A nanobody against a Gemmatimonadota PAS domain-containing protein

A proline sits in a loop just ahead of a strand bearing a leucine and two phenylalanines, with a helix alongside. This largely hydrophobic patch is our site on the target, a PAS domain-containing protein from Gemmatimonadota. Every structure here, and every gain, loss or tie, is a computational estimate rather than a measurement.

Target: MSASGDPPITQETAAMSETTGRCRRCKTELVPRARYCHACGAGVYVADPDTDYNFERLFNYAVDLLCIADTKGYFKVVNPAWEETLGYSVEELLSRPFVEFTHPEDRDVTVAETDNLARGAPTLFFSNRYKRKDGTWVRLHWTAFPEPGTNLIYASARVEETEE

Starting nanobody: QVQLQESGGGLVQAGGSLRLSCAASGRISSIHQMGWYRQAPGKERELVATILRSGLAFYADSVRGRFTIARDNAKNTVYLQMNSLNPEDTAVYYCNARTPDPEKYRQLDYWGQGTQVTVSS

The two are predicted to dock like this:
Amino acid sequence: MSASGDPPITQETAAMSETTGRCRRCKTELVPRARYCHACGAGVYVADPDTDYNFERLFNYAVDLLCIADTKGYFKVVNPAWEETLGYSVEELLSRPFVEFTHPEDRDVTVAETDNLARGAPTLFFSNRYKRKDGTWVRLHWTAFPEPGTNLIYASARVEETEE
Amino acid sequence: QVQLQESGGGLVQAGGSLRLSCAASGRISSIHQMGWYRQAPGKERELVATILRSGLAFYADSVRGRFTIARDNAKNTVYLQMNSLNPEDTAVYYCNARTPDPEKYRQLDYWGQGTQVTVSS
Repeated sequence: MSASGDPPITQETAAMSETTGRCRRCKTELVPRARYCHACGAGVYVADPDTDYNFERLFNYAVDLLCIADTKGYFKVVNPAWEETLGYSVEELLSRPFVEFTHPEDRDVTVAETDNLARGAPTLFFSNRYKRKDGTWVRLHWTAFPEPGTNLIYASARVEETEE
Repeated sequence: QVQLQESGGGLVQAGGSLRLSCAASGRISSIHQMGWYRQAPGKERELVATILRSGLAFYADSVRGRFTIARDNAKNTVYLQMNSLNPEDTAVYYCNARTPDPEKYRQLDYWGQGTQVTVSS
């Protein structure tokens, strides 16, 4: 009795179009699109898997607005670009629901998008306006991803270009 | 205009498996993600799984580990492999595709007609 002739869609099917490489640490042949070596655990998308790269520096150095929020609508972590762009301190940003910083016309759609994230669907195209501390408005363009098994959302925004 | 054609639903005993397929046609170049939602009688439609063009997938907690979503970009088709089915998985399953709507600053959803999945005890 042979195995099923119509296997479920797996990584093998999705990866048929990619080239295969070898792990730089143990030389094991990698499956296509592997993020880690299945044999030794070395990272694939790093130059040196024995180096402890500091990802927090990427968060702090980014010019885009990076944050972690919860599905109840509060910021939990913001990078320094938030204060630089909007003028609020970290304490101010964490103290209130993020919808309170948004334009009144955008609040319903912001809540709806947050609810979609809470249900597990990522945000790949969304924009709303934030009020700076000086009273001016800025439009932010978002991507956001819910973290499975938690109430957390990982998000980034770019500031809309004002050149006309 | 995106058209979605679903297939693969049916009746299965608890513990069994089904594979759903959904093919997209029309203005498919703008589709950024495709996925599956389900709606049981008396309940709201809920996400089951969604997958980005890159292959990154997201799952509802209730199906993680049992269901697998995959996307064949060459065929513009998304598949949902459903294993270890239980009666609580009984629902109409809807294929979904999402495209940008720049005028509204949000994504626009397209839906298939739905396919019934029934899991008997």

Numbering runs sequentially along each chain, with no antibody scheme. At the outset, the binder's H32 and L52 rest on target L124, its T50 and F58 on P122, and its L47 on G120 and A121, while CDR3 meets F125 and S127. Mutations are always in the binder, and each mutant is compared with the parent sequence, the best design so far.

We begin with S54D/D101R. S54 in CDR2 grazes target R33, and D101 in CDR3 grazes F125. Against the parent sequence, the pair likely loses heavily on binding. No reliable pose emerges, and such faint original contacts do not explain why.

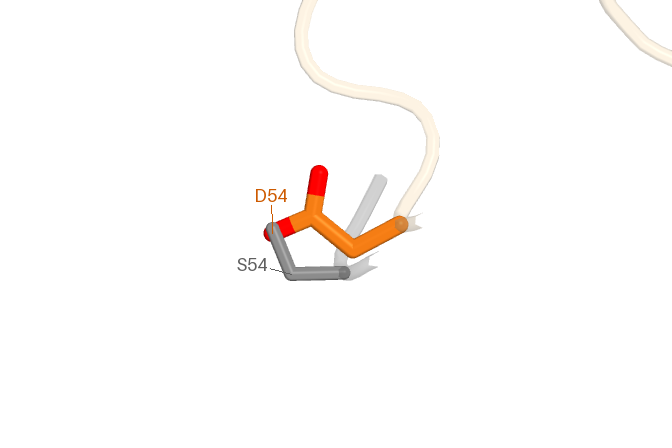
Close-up of S54D, with no target residue near enough to draw; in the close-ups, old side chains are gray, new ones orange and target residues blue. Only one of the repeated predictions is pictured each time, with dashes for its possible hydrogen bonds; only those that persist from model to model count as bonds in the text.

In L52W/R98V, L52 in CDR2 lies against target L124, while R98 in CDR3 brushes N116, A121 and P122. The mutations are predicted to weaken the association greatly, and the complex cannot be placed with confidence. Tryptophan may be too bulky beside L124, though losing the arginine could also matter.

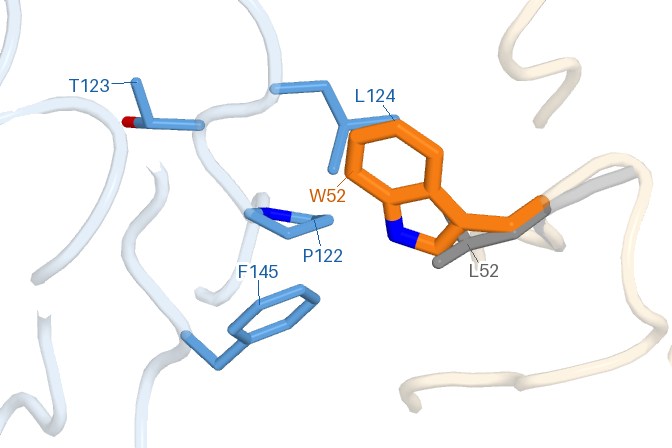
L52W beside target P122, T123, L124 and F145.

Y105G/Q107S trims two CDR3 side chains. Y105 contacts target S127, R139 and H141 and forms a main-chain hydrogen bond with S127, while Q107 rests on F125. The modelled interaction is reinforced, and this becomes the parent sequence. The pose shifts, with G105 keeping the hydrogen bond and S107 only skimming F125. Smaller residues perhaps let the loop settle along the strand, though neither mutation can be credited alone.

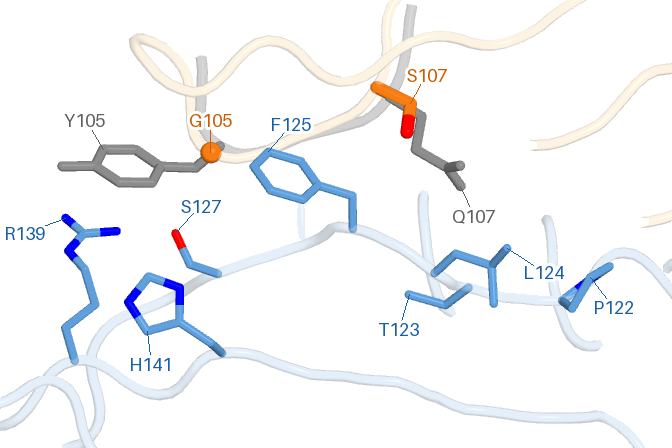
Y105G/Q107S with target L124, F125, S127, R139 and H141.

G105L/S107T revisits that glycine, bonded to target S127, and that serine, at the edge of F125. The prediction places the mutant far below the parent sequence, with no dependable pose. Leucine restricts the backbone more than glycine, and threonine adds a branch next to it, so either could disturb the fit.

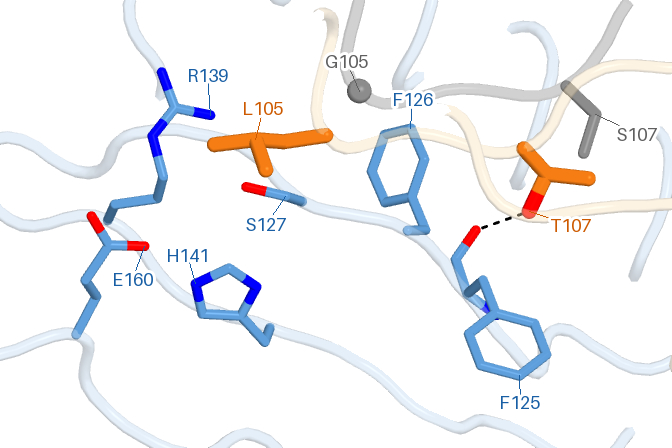
G105L/S107T with target F125, F126, S127, R139 and H141.

L52W/R106W replaces the leucine on target L124 and a CDR3 arginine that lightly touches V109, F125 and F126. The computed call is a large loss, again without a trustworthy pose. Both mutants containing W52 fare this way, which suggests limited room there, although it is never tested alone.

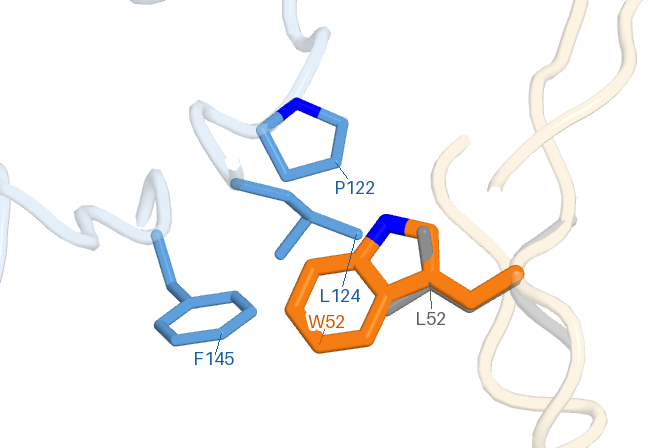
L52W near target P122, L124 and F145.

S54Y/F58I alters two CDR2 residues. The backbone of S54 now hydrogen-bonds to target R33, and F58 lies across P122, F145 and P146. Placed in the parent sequence, the pair shifts predicted binding sharply for the worse, leaving no credible pose. Isoleucine probably cannot cover what the flat ring does, but the tyrosine may share the blame.

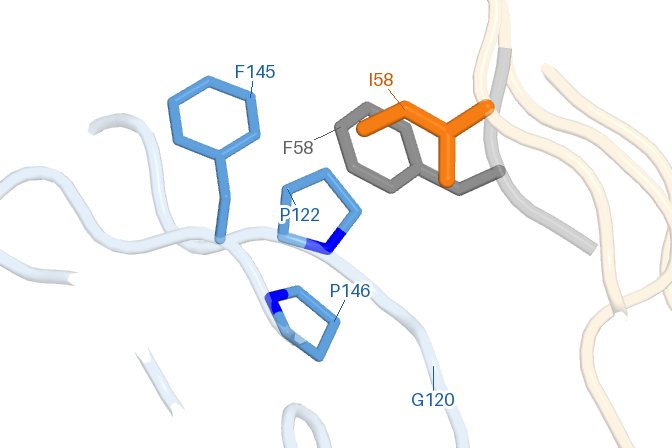
F58I with target G120, P122, F145 and P146.

L52I/S54N changes the leucine on target L124 and the serine bonded to R33. It likely wins on binding, and both mutations are carried forward. I52 stays on L124, N54 only brushes R33, and binder R106 now packs against V109 in the helix. Isoleucine may fit slightly differently at the same size, but these contacts do not clearly explain the gain.

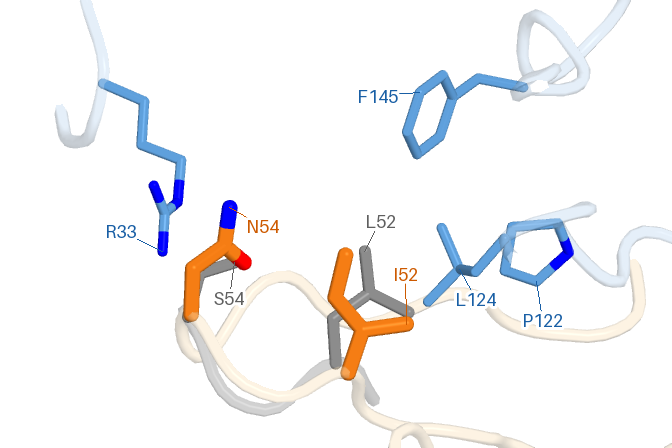
L52I/S54N with target R33, P122, L124 and F145.

H32D changes a single CDR1 residue, which leans on target L124. It is predicted to strengthen the association and joins the parent sequence. D32 still touches L124, but its neighbor, binder Q33, now packs on P122 and hydrogen-bonds to its backbone. Binder L47 reaches R119, while binder P102 leaves F125. Aspartate is no natural partner for leucine, so the benefit is probably indirect, through better seating of the surrounding residues.

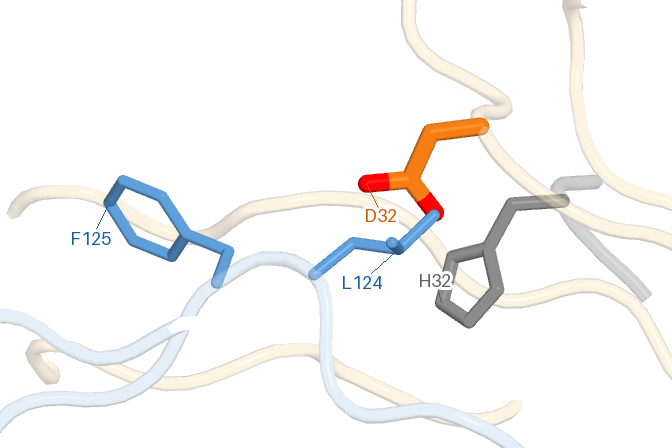
H32D beside target L124 and F125.

In P100K/S107T, both original residues meet target F125. P100 packs against it, and S107 by now hydrogen-bonds to its backbone through both main chain and side chain. The modelled interaction is severely undermined, and no convincing pose remains. Lysine gives up proline's rigidity, and threonine, despite keeping a hydroxyl, may crowd the close backbone pairing.

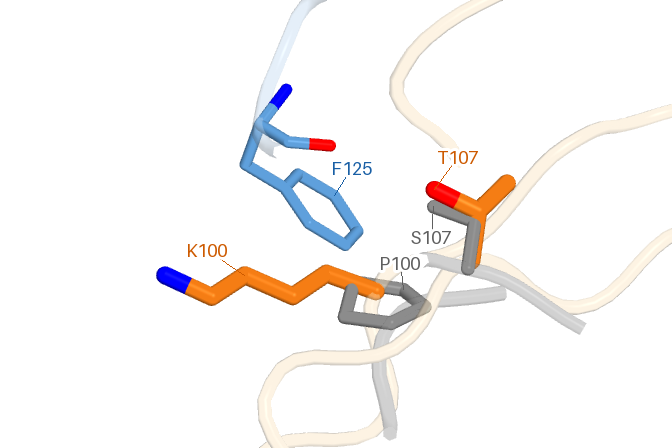
P100K/S107T around target F125.

Y59H/S107K pairs a CDR2 tyrosine that has no steady target contact with the serine bonded to F125. The prediction falls far below the parent sequence, and the pose is unresolved. Lysine cannot reproduce serine's short hydrogen bond, making it the likelier cause, though an effect of H59 on the nanobody itself remains possible.

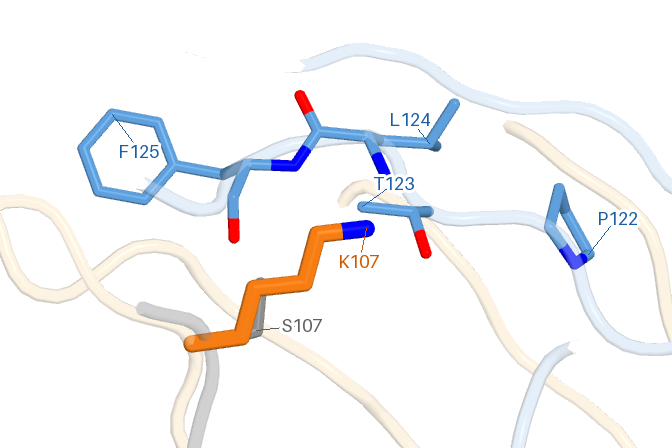
S107K with target P122, T123, L124 and F125.

L56Y/P100K replaces a CDR2 leucine that grazes target R33 and the proline on F125. The computed call is a loss. The pose moves, yet Y56 still grazes R33 and K100 still packs on F125. With the same partners retained, the contacts say little, though a more flexible CDR3 is one possible cost.

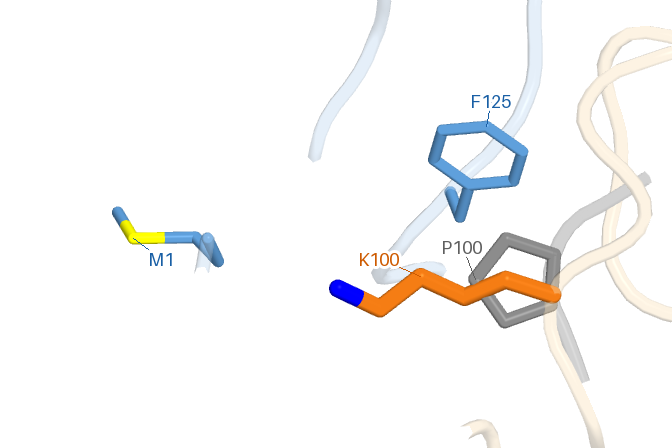
P100K with target M1 and F125.

In T50Y/I52L, CDR2's T50 now rests on target A121, and I52 on L124. The pair shifts predicted binding unfavorably. Y50 sits on P122 and L52 stays on L124, but the binder moves. Its D32 leaves L124, its Q33 loses the bond to P122, and its L47 leaves R119. The large ring may displace the binder, although reverting position 52 could contribute.

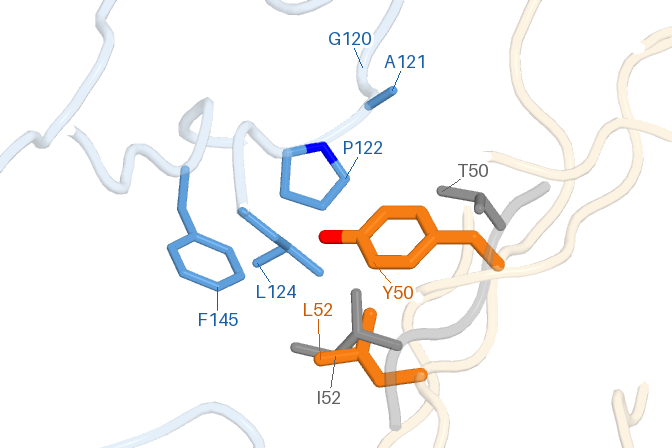
T50Y/I52L with target G120, A121, P122, L124 and F145.

L56K alone changes the leucine at the fringe of target R33. It likely ties on binding, so the parent sequence stands. K56 finds no steady partner, the pose shifts, and binder G105 loses a hydrogen bond to S127. Position 56 seems peripheral enough to accept a charge.

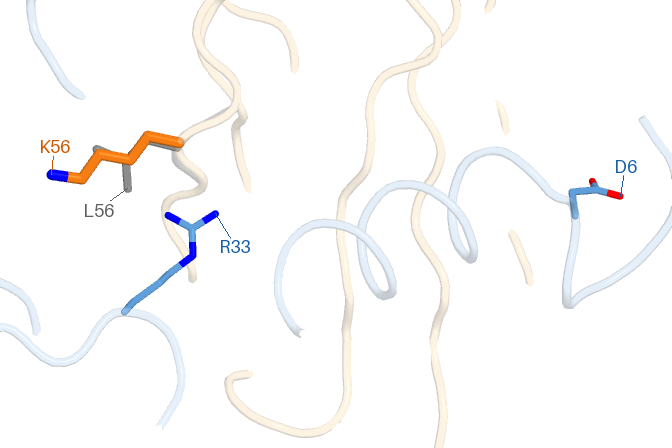
L56K near target D6 and R33.

T50I isolates the threonine on target A121. It is predicted to weaken the association. I50 touches both A121 and P122, and binder P102 regains F125. In the shifted pose, however, binder Q33 loses its packing and hydrogen bond at P122, and L47 loses R119. As with tyrosine, a larger residue here appears to compete with Q33 for the proline.

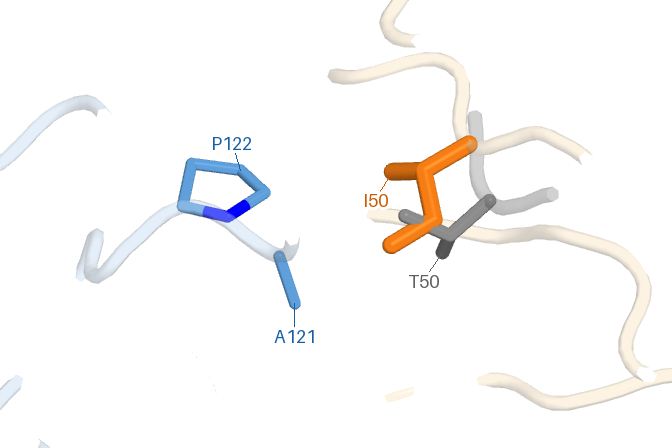
T50I against target A121 and P122.

D32N/L56Y changes the aspartate on target L124 and the leucine near R33. The modelled interaction is badly undermined. N32 still touches L124 and Y56 has no steady contact, but the binder shifts, losing Q33's bond to P122, L47's contact with R119 and a G105 bond to S127. Aspartate's charge may matter, but Y56 also appears in an earlier losing mutant, so the cause is ambiguous.

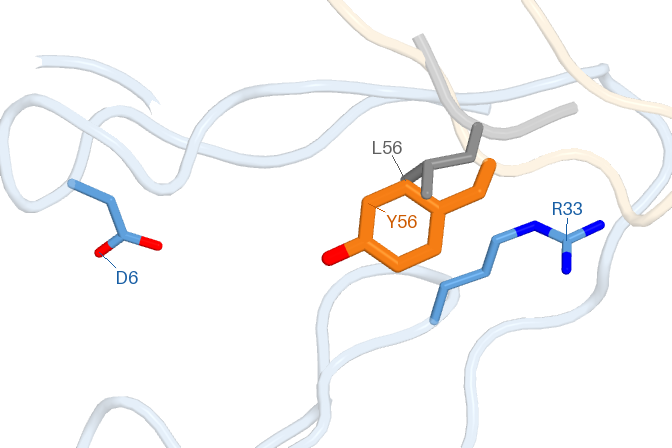
L56Y near target D6 and R33.

D32S/Q33K replaces two CDR1 residues, the aspartate on target L124 and the glutamine that packs on and hydrogen-bonds to P122. The prediction places it far below the parent sequence, with no reliable pose. A charged lysine may be a poor substitute for the amide against the proline, though the serine cannot be excluded.

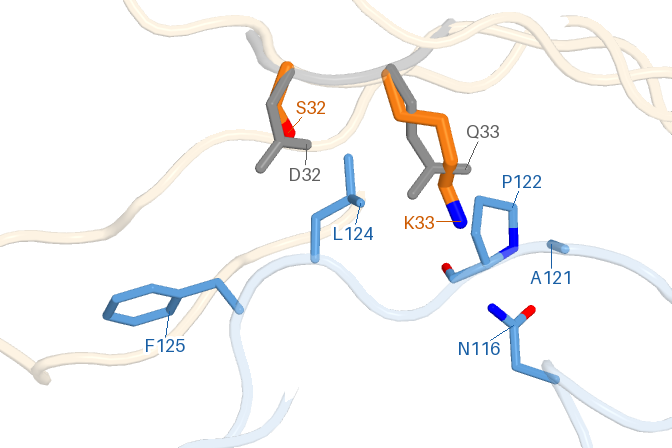
D32S/Q33K with target N116, A121, P122, L124 and F125.

The best design overall therefore carries H32D/L52I/S54N/Y105G/Q107S. It is predicted to bind far better than the starting nanobody, with moderate confidence in the modelled interface.

Final nanobody: QVQLQESGGGLVQAGGSLRLSCAASGRISSIDQMGWYRQAPGKERELVATIIRNGLAFYADSVRGRFTIARDNAKNTVYLQMNSLNPEDTAVYYCNARTPDPEKGRSLDYWGQGTQVTVSS

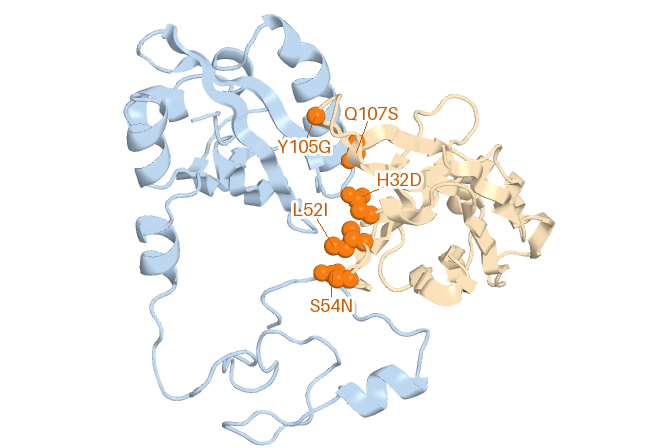
The final complex, with the target pale blue, the binder pale orange and side chains that differ from the start as orange spheres.

For this target, the predictions favor a binder that fits closely around P122 and L124. That means aspartate at 32 and isoleucine at 52 against L124, the Q33 amide bonded to the P122 backbone, and the F58 ring across P122 and F145. A small T50 rests on A121, while L47 covers R119 through A121.

Along the strand, they favor small residues and backbone pairing, with binder G105 bonded to S127, S107 bonded to F125, and P100 against the F125 ring. The helix receives a hydrogen bond from binder Y37 to N116, a salt bridge from R98 to E113, and packing from R106 on V109, though none of these is tested in isolation.

The clearest thing to avoid is extra bulk at binder position 50. On the weaker evidence of paired mutations, the predictions also disfavor tryptophan at 52, tyrosine at 56, lysine at 33 or 100, and enlarging G105 or S107. Added hydrophobic contact appears to be a poor trade when it costs the hydrogen bond to the target's proline loop.